# Mutating a nanobody against a Streptomyces STAS domain-containing protein

Target sequence: MSDLRLSSSPPQEAGLEVAVAPGPRSGTVQVVVSGEIDLDNAVFLRRVLLTALVSHRGTLLVDLDRVAFCDCAGLNTLLAARCAALRAGRGLRITAAGRRVERLLDLTGTRSLFM

Starting nanobody, numbered sequentially along the chain: QVQLVESGGGMVQPGGSLRLSCAASGFTFSKVDMSWVRRAPGKGPEWVSTINPDGSSTSYADSVKGRFTISRDNAKNTLYLQMNSLKPEDTALYYCTANQRYSSRFQKYRVTYWGQGTQVTVSS

This is the structural model for those sequences.
């Protein structure tokens, strides 16, 4: 279950969408994020990531391919979630990233933390 | 801990029927929109049907209208999909989803939780 994006669905009006599902392997949970990550929704995203970590007791596999914008608040949210996952004996990996997220990871030198 | 566990899938011949169930826990089931989504081999997920919290409003993809019926039992925290007149094109992994919407002063955001799916295979 690697792709959680609907090909046909009712219209939805949301600035940030998150899908959470059991990961493809035992001990993982897949999180697919769409839209924009900024200061206004970073706290919400952090809550979703931490809930997913606890609920599935697994390493977070985060797909950011459909994230059109991510700033430093978004990056800090991902780093905080990674820290929490590591404290729980798990991890956080970014399994796909769009152009904006890739640039942010490159400019900040943080890409290797999410491999 | 949000959990969605689908069951009731299996193999049937064209024209047959199946009823899928989804047991939900870890959230207030009666306040959440619920949907069925399916994934056919080699294709992306396709929305099938949605039911609102009290069950008074349902919607269906054109490909299943008149054949599939979504329902929910809020006392048992269970979502159902009755599938009649099944066709080979209905062959797919069927997922139960729970949709939570949130608003802030400036943004709307949504979380969708997915189960692991139950396989439905329709073949001669």
């Amino acid at each position: 279950m690697s792709d959680l994006r609907l090909s046909s669905s009712p219209p939805q009006e949301a600035g940030l969408e998150v899908a959470v599902a059991p990961g493809p392997r035992s001990g993982t949970v897949q999180v697919v994020v769409s839209g924009e990550i900024d200061l206004d929704n970073a706290v919400f995203l952090r809550r979703v990531l931490l809930t997913a970590l606890v609920s599935h007791r697994g390493t977070l596999l985060v797909d950011l391919d459909r994230v059109a914008f991510c700033d430093c608040a978004g990056l800090n949210t991902l780093l905080a979630a990674r820290c929490a996952a590591l404290r729980a004996g798990r991890g956080l990996r970014i399994t796909a990233a769009g152009r904006r997220v890739e640039r942010l990871l490159d400019l900040t030198g943080t890409r290797s933390l999410f491999m | 801990q949000v959990q969605l566990v689908e069951s009731g899938g299996g193999m049937v011949q064209p024209g047959g029927s199946l009823r899928l169930s989804c047991a939900a826990s870890g959230f207030t089931f009666s306040k959440v929109d619920m949907s069925w989504v399916r994934r056919a081999p080699g294709k992306g997920p396709e929305w099938v049907s949605t039911i609102n919290p009290d069950g008074s409003s349902t919607s269906y993809a054109d490909s299943v209208k008149g054949r599939f019926t979504i329902s929910r039992d809020n006392a048992k925290n269970t979502l159902y999909l009755q599938m009649n007149s099944l066709k080979p094109e209905d062959t797919a992994l069927y997922y139960c989803t729970a949709n939570q919407r949130y608003s802030s002063r400036f943004q709307k955001y949504r979380v969708t939780y997915w189960g692991q799916g139950t396989q439905v295979t329709v073949s001669s």

All structures and binding outcomes here are predictions drawn from a modelled interface, not measurements.

## Variant 1: Y109F and T112A

In the binder's CDR3 loop, Y109 rests against target L16, N41 and F44, while T112 forms backbone hydrogen bonds with target V18 and V20. Together, Y109F and T112A are expected to hurt greatly, so the starting design remains the incumbent, the best so far. The variant has no reliable modelled pose. Each mutation removes a hydroxyl, and alanine also sheds the branching that favors an extended strand, but their effects cannot be separated.

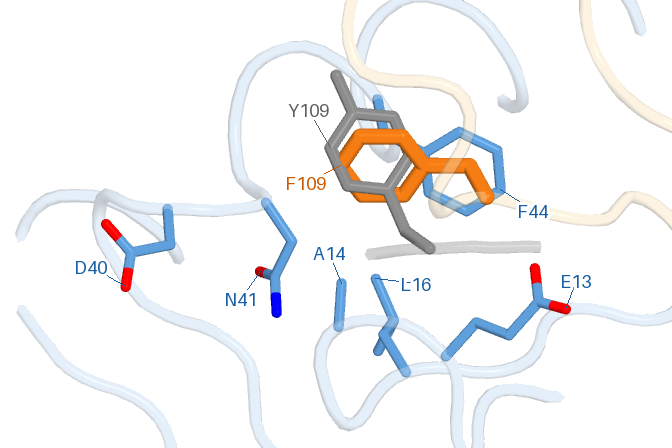
Y109F near target L16, N41 and F44, with the old side chain gray, the new one orange and target residues blue. In every panel, a dashed line is a polar contact in that particular model; the description keeps to bonds found in a majority of the models.

## Variant 2: F106H and K108L

Binder F106 only grazes target D40, and K108 bonds backbone to backbone with target G15. With F106H and K108L, predicted binding is about the same, and the incumbent stays. H106 makes no lasting contact, while L108 keeps the bond and leans on target A14. Neither original side chain seems essential.

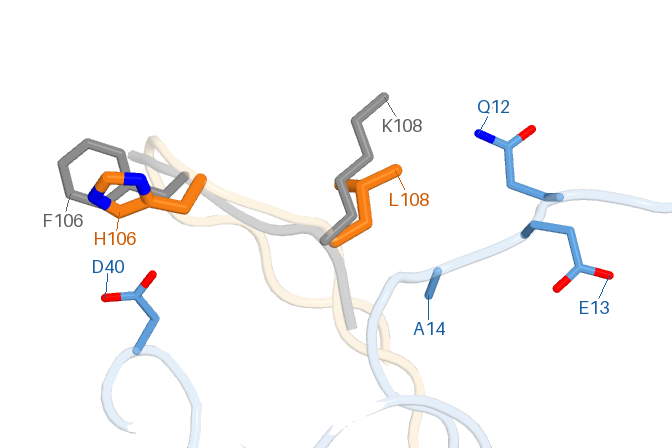
K108L and F106H with target Q12, E13, A14 and D40.

## Variant 3: R101N

Binder R101, in CDR3, has no consistent contact with the target. R101N is expected to help, and it joins the incumbent. The asparagine finds no steady partner either, and binder R110 loses a hydrogen bond to target Q12. The contacts do not explain this gain.

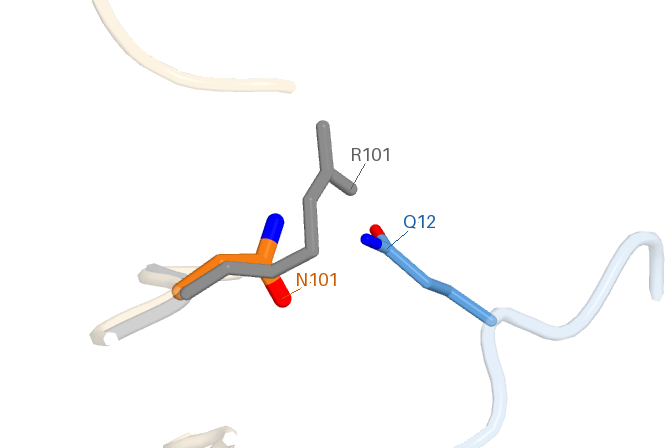
R101N with target Q12.

## Variant 4: R110H and V111W

Binder R110 pairs its backbone with target L16 and V18, and V111 sits against the target's helical F44 and V48. Combining R110H with V111W gives a variant predicted to bind far worse, and it is dropped. No convincing complex emerges. Tryptophan may be too large for the space beside the helix, though either mutation could be responsible.

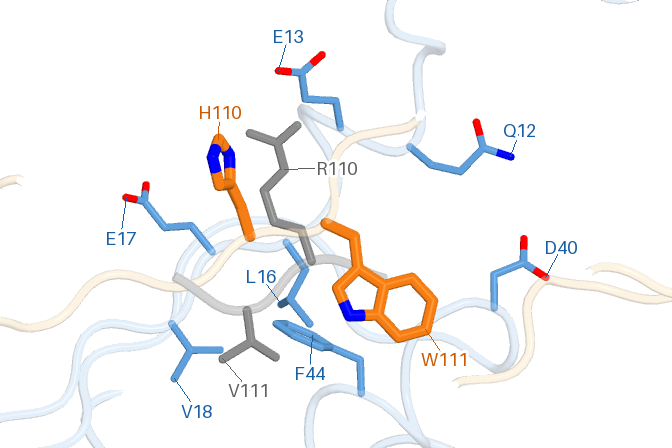
R110H and V111W with target L16, E17, V18 and F44.

## Variant 5: V111F

V111F alone enlarges the binder valine that touches target F44 and V48. It is expected to hurt badly, so valine stays. The binder again has no dependable placement. Both side chains are hydrophobic, which points to shape: with its neighbors bonded to the target strand, this position probably cannot make room for a ring.

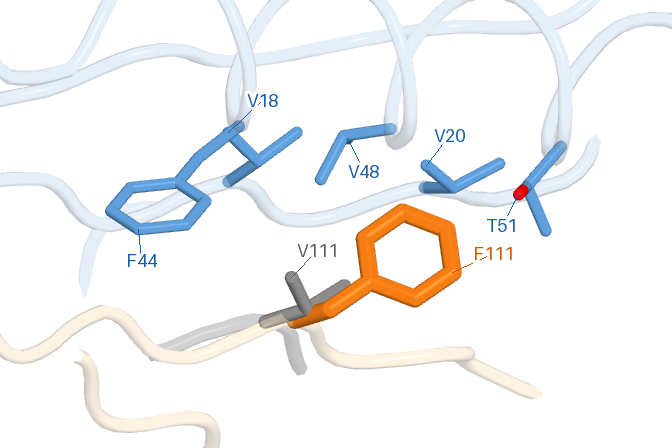
V111F among target V18, V20, F44 and V48.

## Variant 6: Y113L

Binder Y113 lies against V20 on the target strand. The Y113L variant is predicted to bind better and becomes the incumbent. Leucine keeps the V20 contact. Binder V2 replaces Q1 against target S55 and forms a backbone hydrogen bond there, while binder K108 gains one to target L16. The smaller hydrophobic side chain may let the surrounding backbone settle closer.

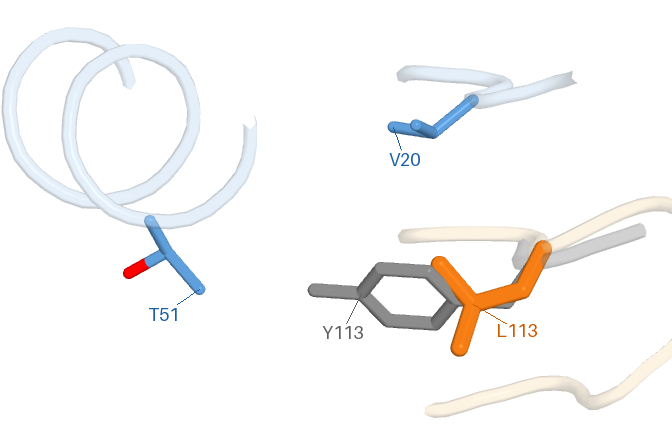
Y113L beside target V20 and T51.

## Variant 7: F106G and L113Y

F106G removes a binder side chain with no steady partner, and L113Y restores tyrosine against target V20. The pair is expected to hurt and is not kept. G106 stays unengaged. Binder Q1 displaces V2 at target S55, and binder Q107 loses a hydrogen bond to target N41, although R110 gains contact with target E17. Undoing Y113L is a plausible cause, but glycine's flexibility could contribute.

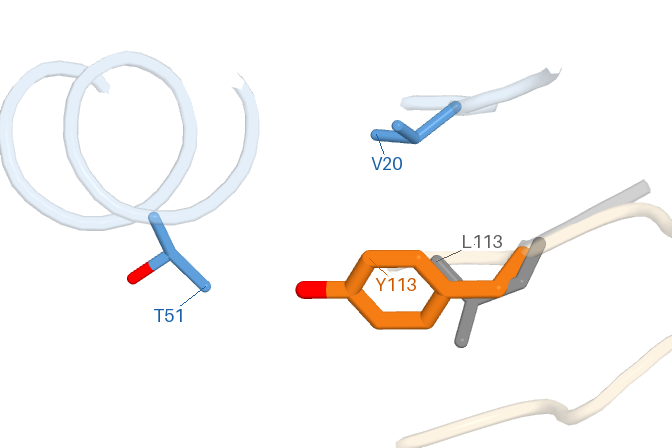
L113Y beside target V20 and T51.

## Variant 8: Y102K and K108F

Binder Y102 touches target F44, and the K108 backbone bonds to target G15 and L16. With Y102K and K108F, the nanobody is predicted to bind much worse, and the incumbent stands. The pose is too uncertain to interpret. Trading an aromatic ring for a charge beside F44 could be costly, but K108F may share the blame.

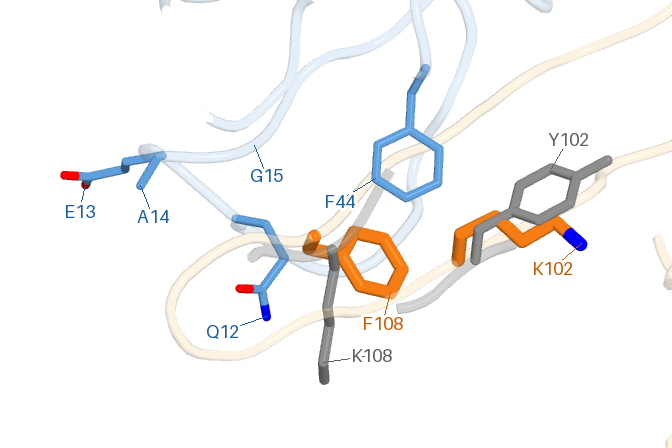
K108F and Y102K with target A14, G15 and F44.

## Variant 9: R110H

R110H now comes alone, at the binder position whose backbone pairs with target L16 and V18. It is expected to hurt severely, so arginine remains. Yet histidine preserves that pairing, hydrogen bonds to target Q12 and touches E17, so the contacts do not account for the loss. Arginine's positive charge may matter near the acidic E17.

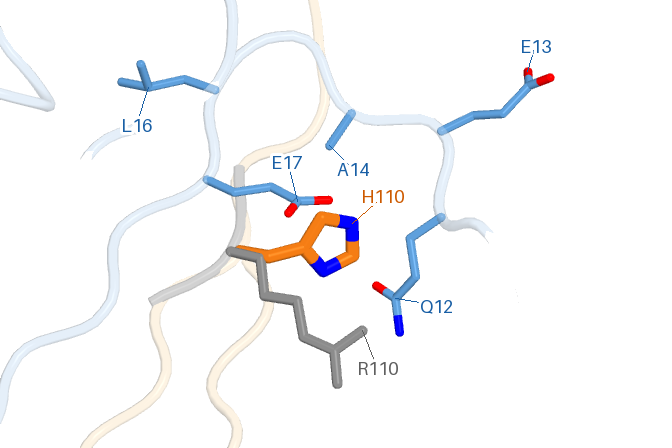
R110H with target Q12, L16 and E17.

## Variant 10: L113A

L113A trims the binder leucine on target V20 to a methyl group. The variant is predicted to bind far worse and is discarded. It yields no trustworthy pose. Alanine is probably too short to cover V20, suggesting that the benefit of shrinking this side chain has a limit.

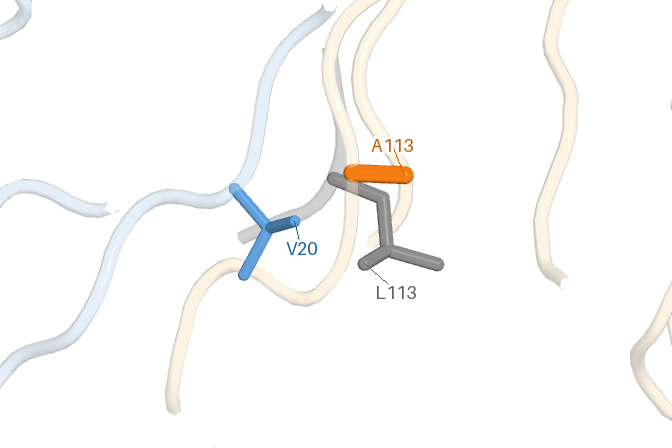
L113A beside target V20, with the variant laid onto the incumbent's pose.

## Variant 11: Q107S and L113Y

Binder Q107 hydrogen bonds to target N41, and L113 meets target V20. Q107S with L113Y is expected to hurt, leaving the incumbent in place. The shorter serine loses the bond. Tyrosine still touches V20, but binder V2 again gives way to Q1 at target S55. That recurring switch appears tied to tyrosine, though either loss could matter here.

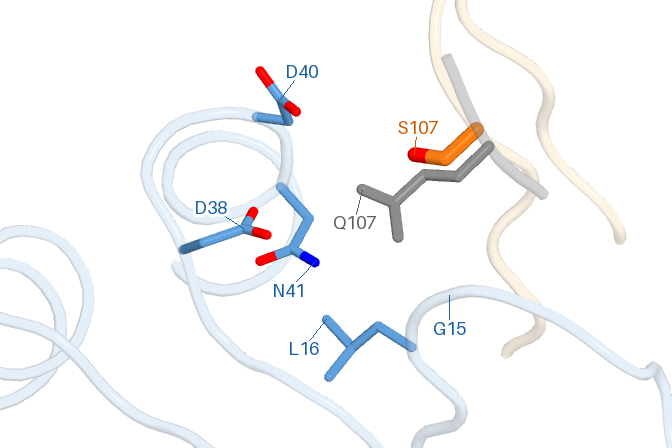
Q107S near target D38, D40 and N41.

## Variant 12: K108R and R110Y

Binder K108 makes backbone bonds to target G15 and L16, and R110 to target L16 and V18. A variant carrying K108R and R110Y is predicted to bind much worse and is set aside.

The pose shifts, and R108 keeps only the L16 bond. Y110 retains its pairing and touches target S7 and E17, while binder T112 meets target A19. Hydrogen bonds from binder R39 to target D3 and from Q107 to target N41 disappear. The result fits a preference for arginine at 110, though it does not isolate that mutation.

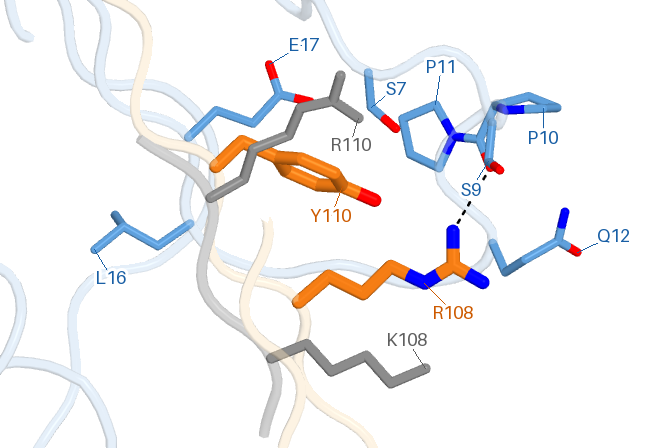
R110Y and K108R with target S7, P11, L16 and E17.

## Variant 13: Y102V and L113V

Y102V and L113V shorten the binder side chains on target F44 and V20, respectively. They are expected to hurt greatly, and neither is kept. V102 still reaches F44, but V113 hardly meets V20. Binder Y109 loses target L16, and V2 loses its backbone bond to target S55 as Q1 returns there. Valine may bury too little hydrophobic surface at either site.

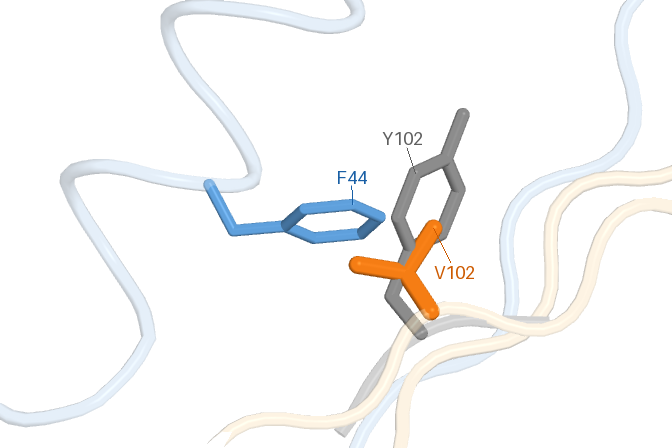
Y102V beside target F44.

## Variant 14: N101F and K108H

Binder N101 has no stable target contact, while K108 pairs with the backbone of target G15 and L16. With N101F and K108H, the variant is predicted to bind better, and both mutations enter the incumbent.

The binder shifts position. F101 lies against target P10 and P11 and forms a backbone bond with S7. H108 also touches P11, keeping the G15 bond but not the one to L16. Binder S103 gains a backbone bond to target R5, and binder Y102 and Y109 reach target L6 and L4. In exchange, framework residues V37, R39 and W114 release target L6, D3 and L4, respectively.

Aromatic rings often stack well on proline, which may help CDR3 take over the target's N-terminal loop from the framework. Neither mutation can be credited alone.

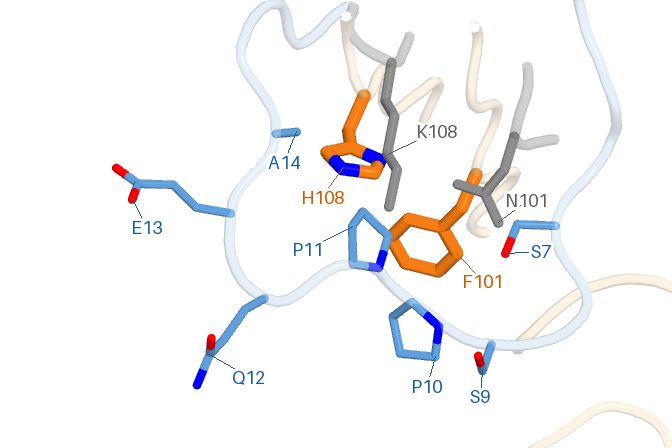
K108H and N101F with target S7, P10 and P11.

## Variant 15: V111F and T112Y

Binder V111 now contacts target F44, while T112 touches target A19 and pairs with V18 and V20. V111F plus T112Y is expected to hurt sharply, so the incumbent holds. No clear binding arrangement is found. V111F was already damaging alone, so this result says little about tyrosine at 112.

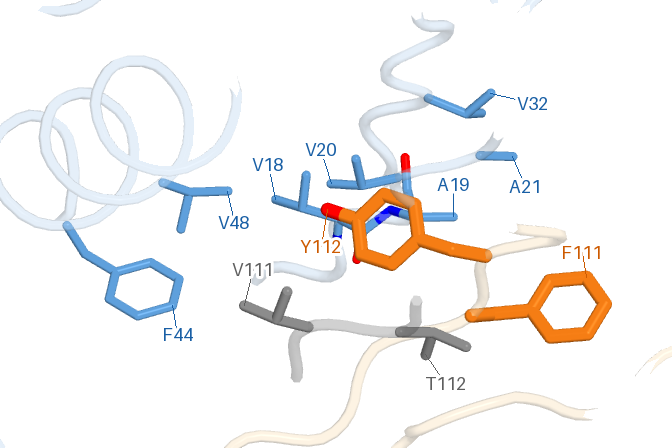
V111F and T112Y laid onto the incumbent's pose, with target V18, A19, V20 and F44.

## Variant 16: Y109D

Binder Y109 nestles among target L4, L16, N41 and F44. The Y109D variant is predicted to bind far worse, and tyrosine stays. The modelled complex is unreliable. Aspartate probably leaves this largely hydrophobic patch unfilled while introducing a charge that is costly to bury.

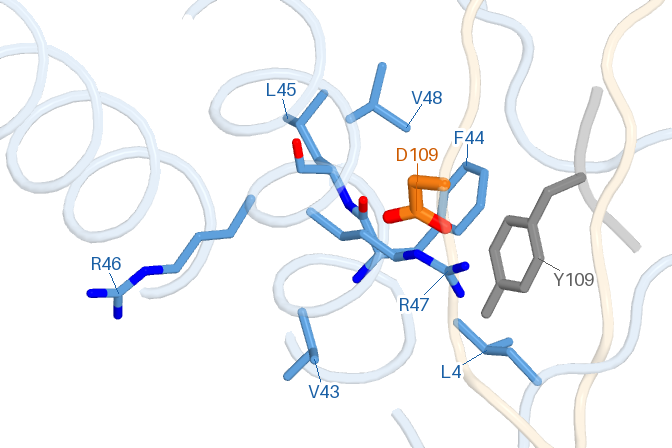
Y109D laid onto the incumbent's pose, with target L4, F44 and V48.

## The resulting design

The best design overall carries R101F (by way of asparagine), K108H and Y113L. It is predicted to bind far better than the start, with moderate confidence in its modelled interface.

Final sequence: QVQLVESGGGMVQPGGSLRLSCAASGFTFSKVDMSWVRRAPGKGPEWVSTINPDGSSTSYADSVKGRFTISRDNAKNTLYLQMNSLKPEDTALYYCTANQFYSSRFQHYRVTLWGQGTQVTVSS

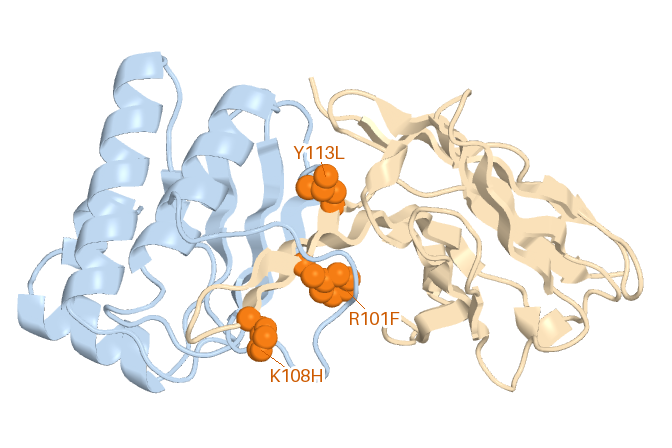
The final complex, with the target pale blue, the binder pale orange and side chains that differ from the start as orange spheres.

## What this target wants from a binder

The predictions favor an extended binder segment, positions 108 to 114, whose backbone pairs with target G15, L16, V18 and V20. Along it, they prefer tyrosine at 109 for the patch around target L16 and F44, arginine at 110 beside target E17, a compact valine at 111 and a medium-sized leucine at 113 on target V20. Threonine at 112 is retained, though never varied alone.

Around this core, the favored binder sets F101 and H108, supported only as a pair, against the target's prolines. It also keeps Y102 on target F44, Q107 on target N41 and V2 on target S55.

The predictions argue against aspartate at 109, histidine at 110, bulky rings at 111, and alanine or tyrosine at 113. They also caution against removing the ring at 102, though that evidence comes only from paired mutations.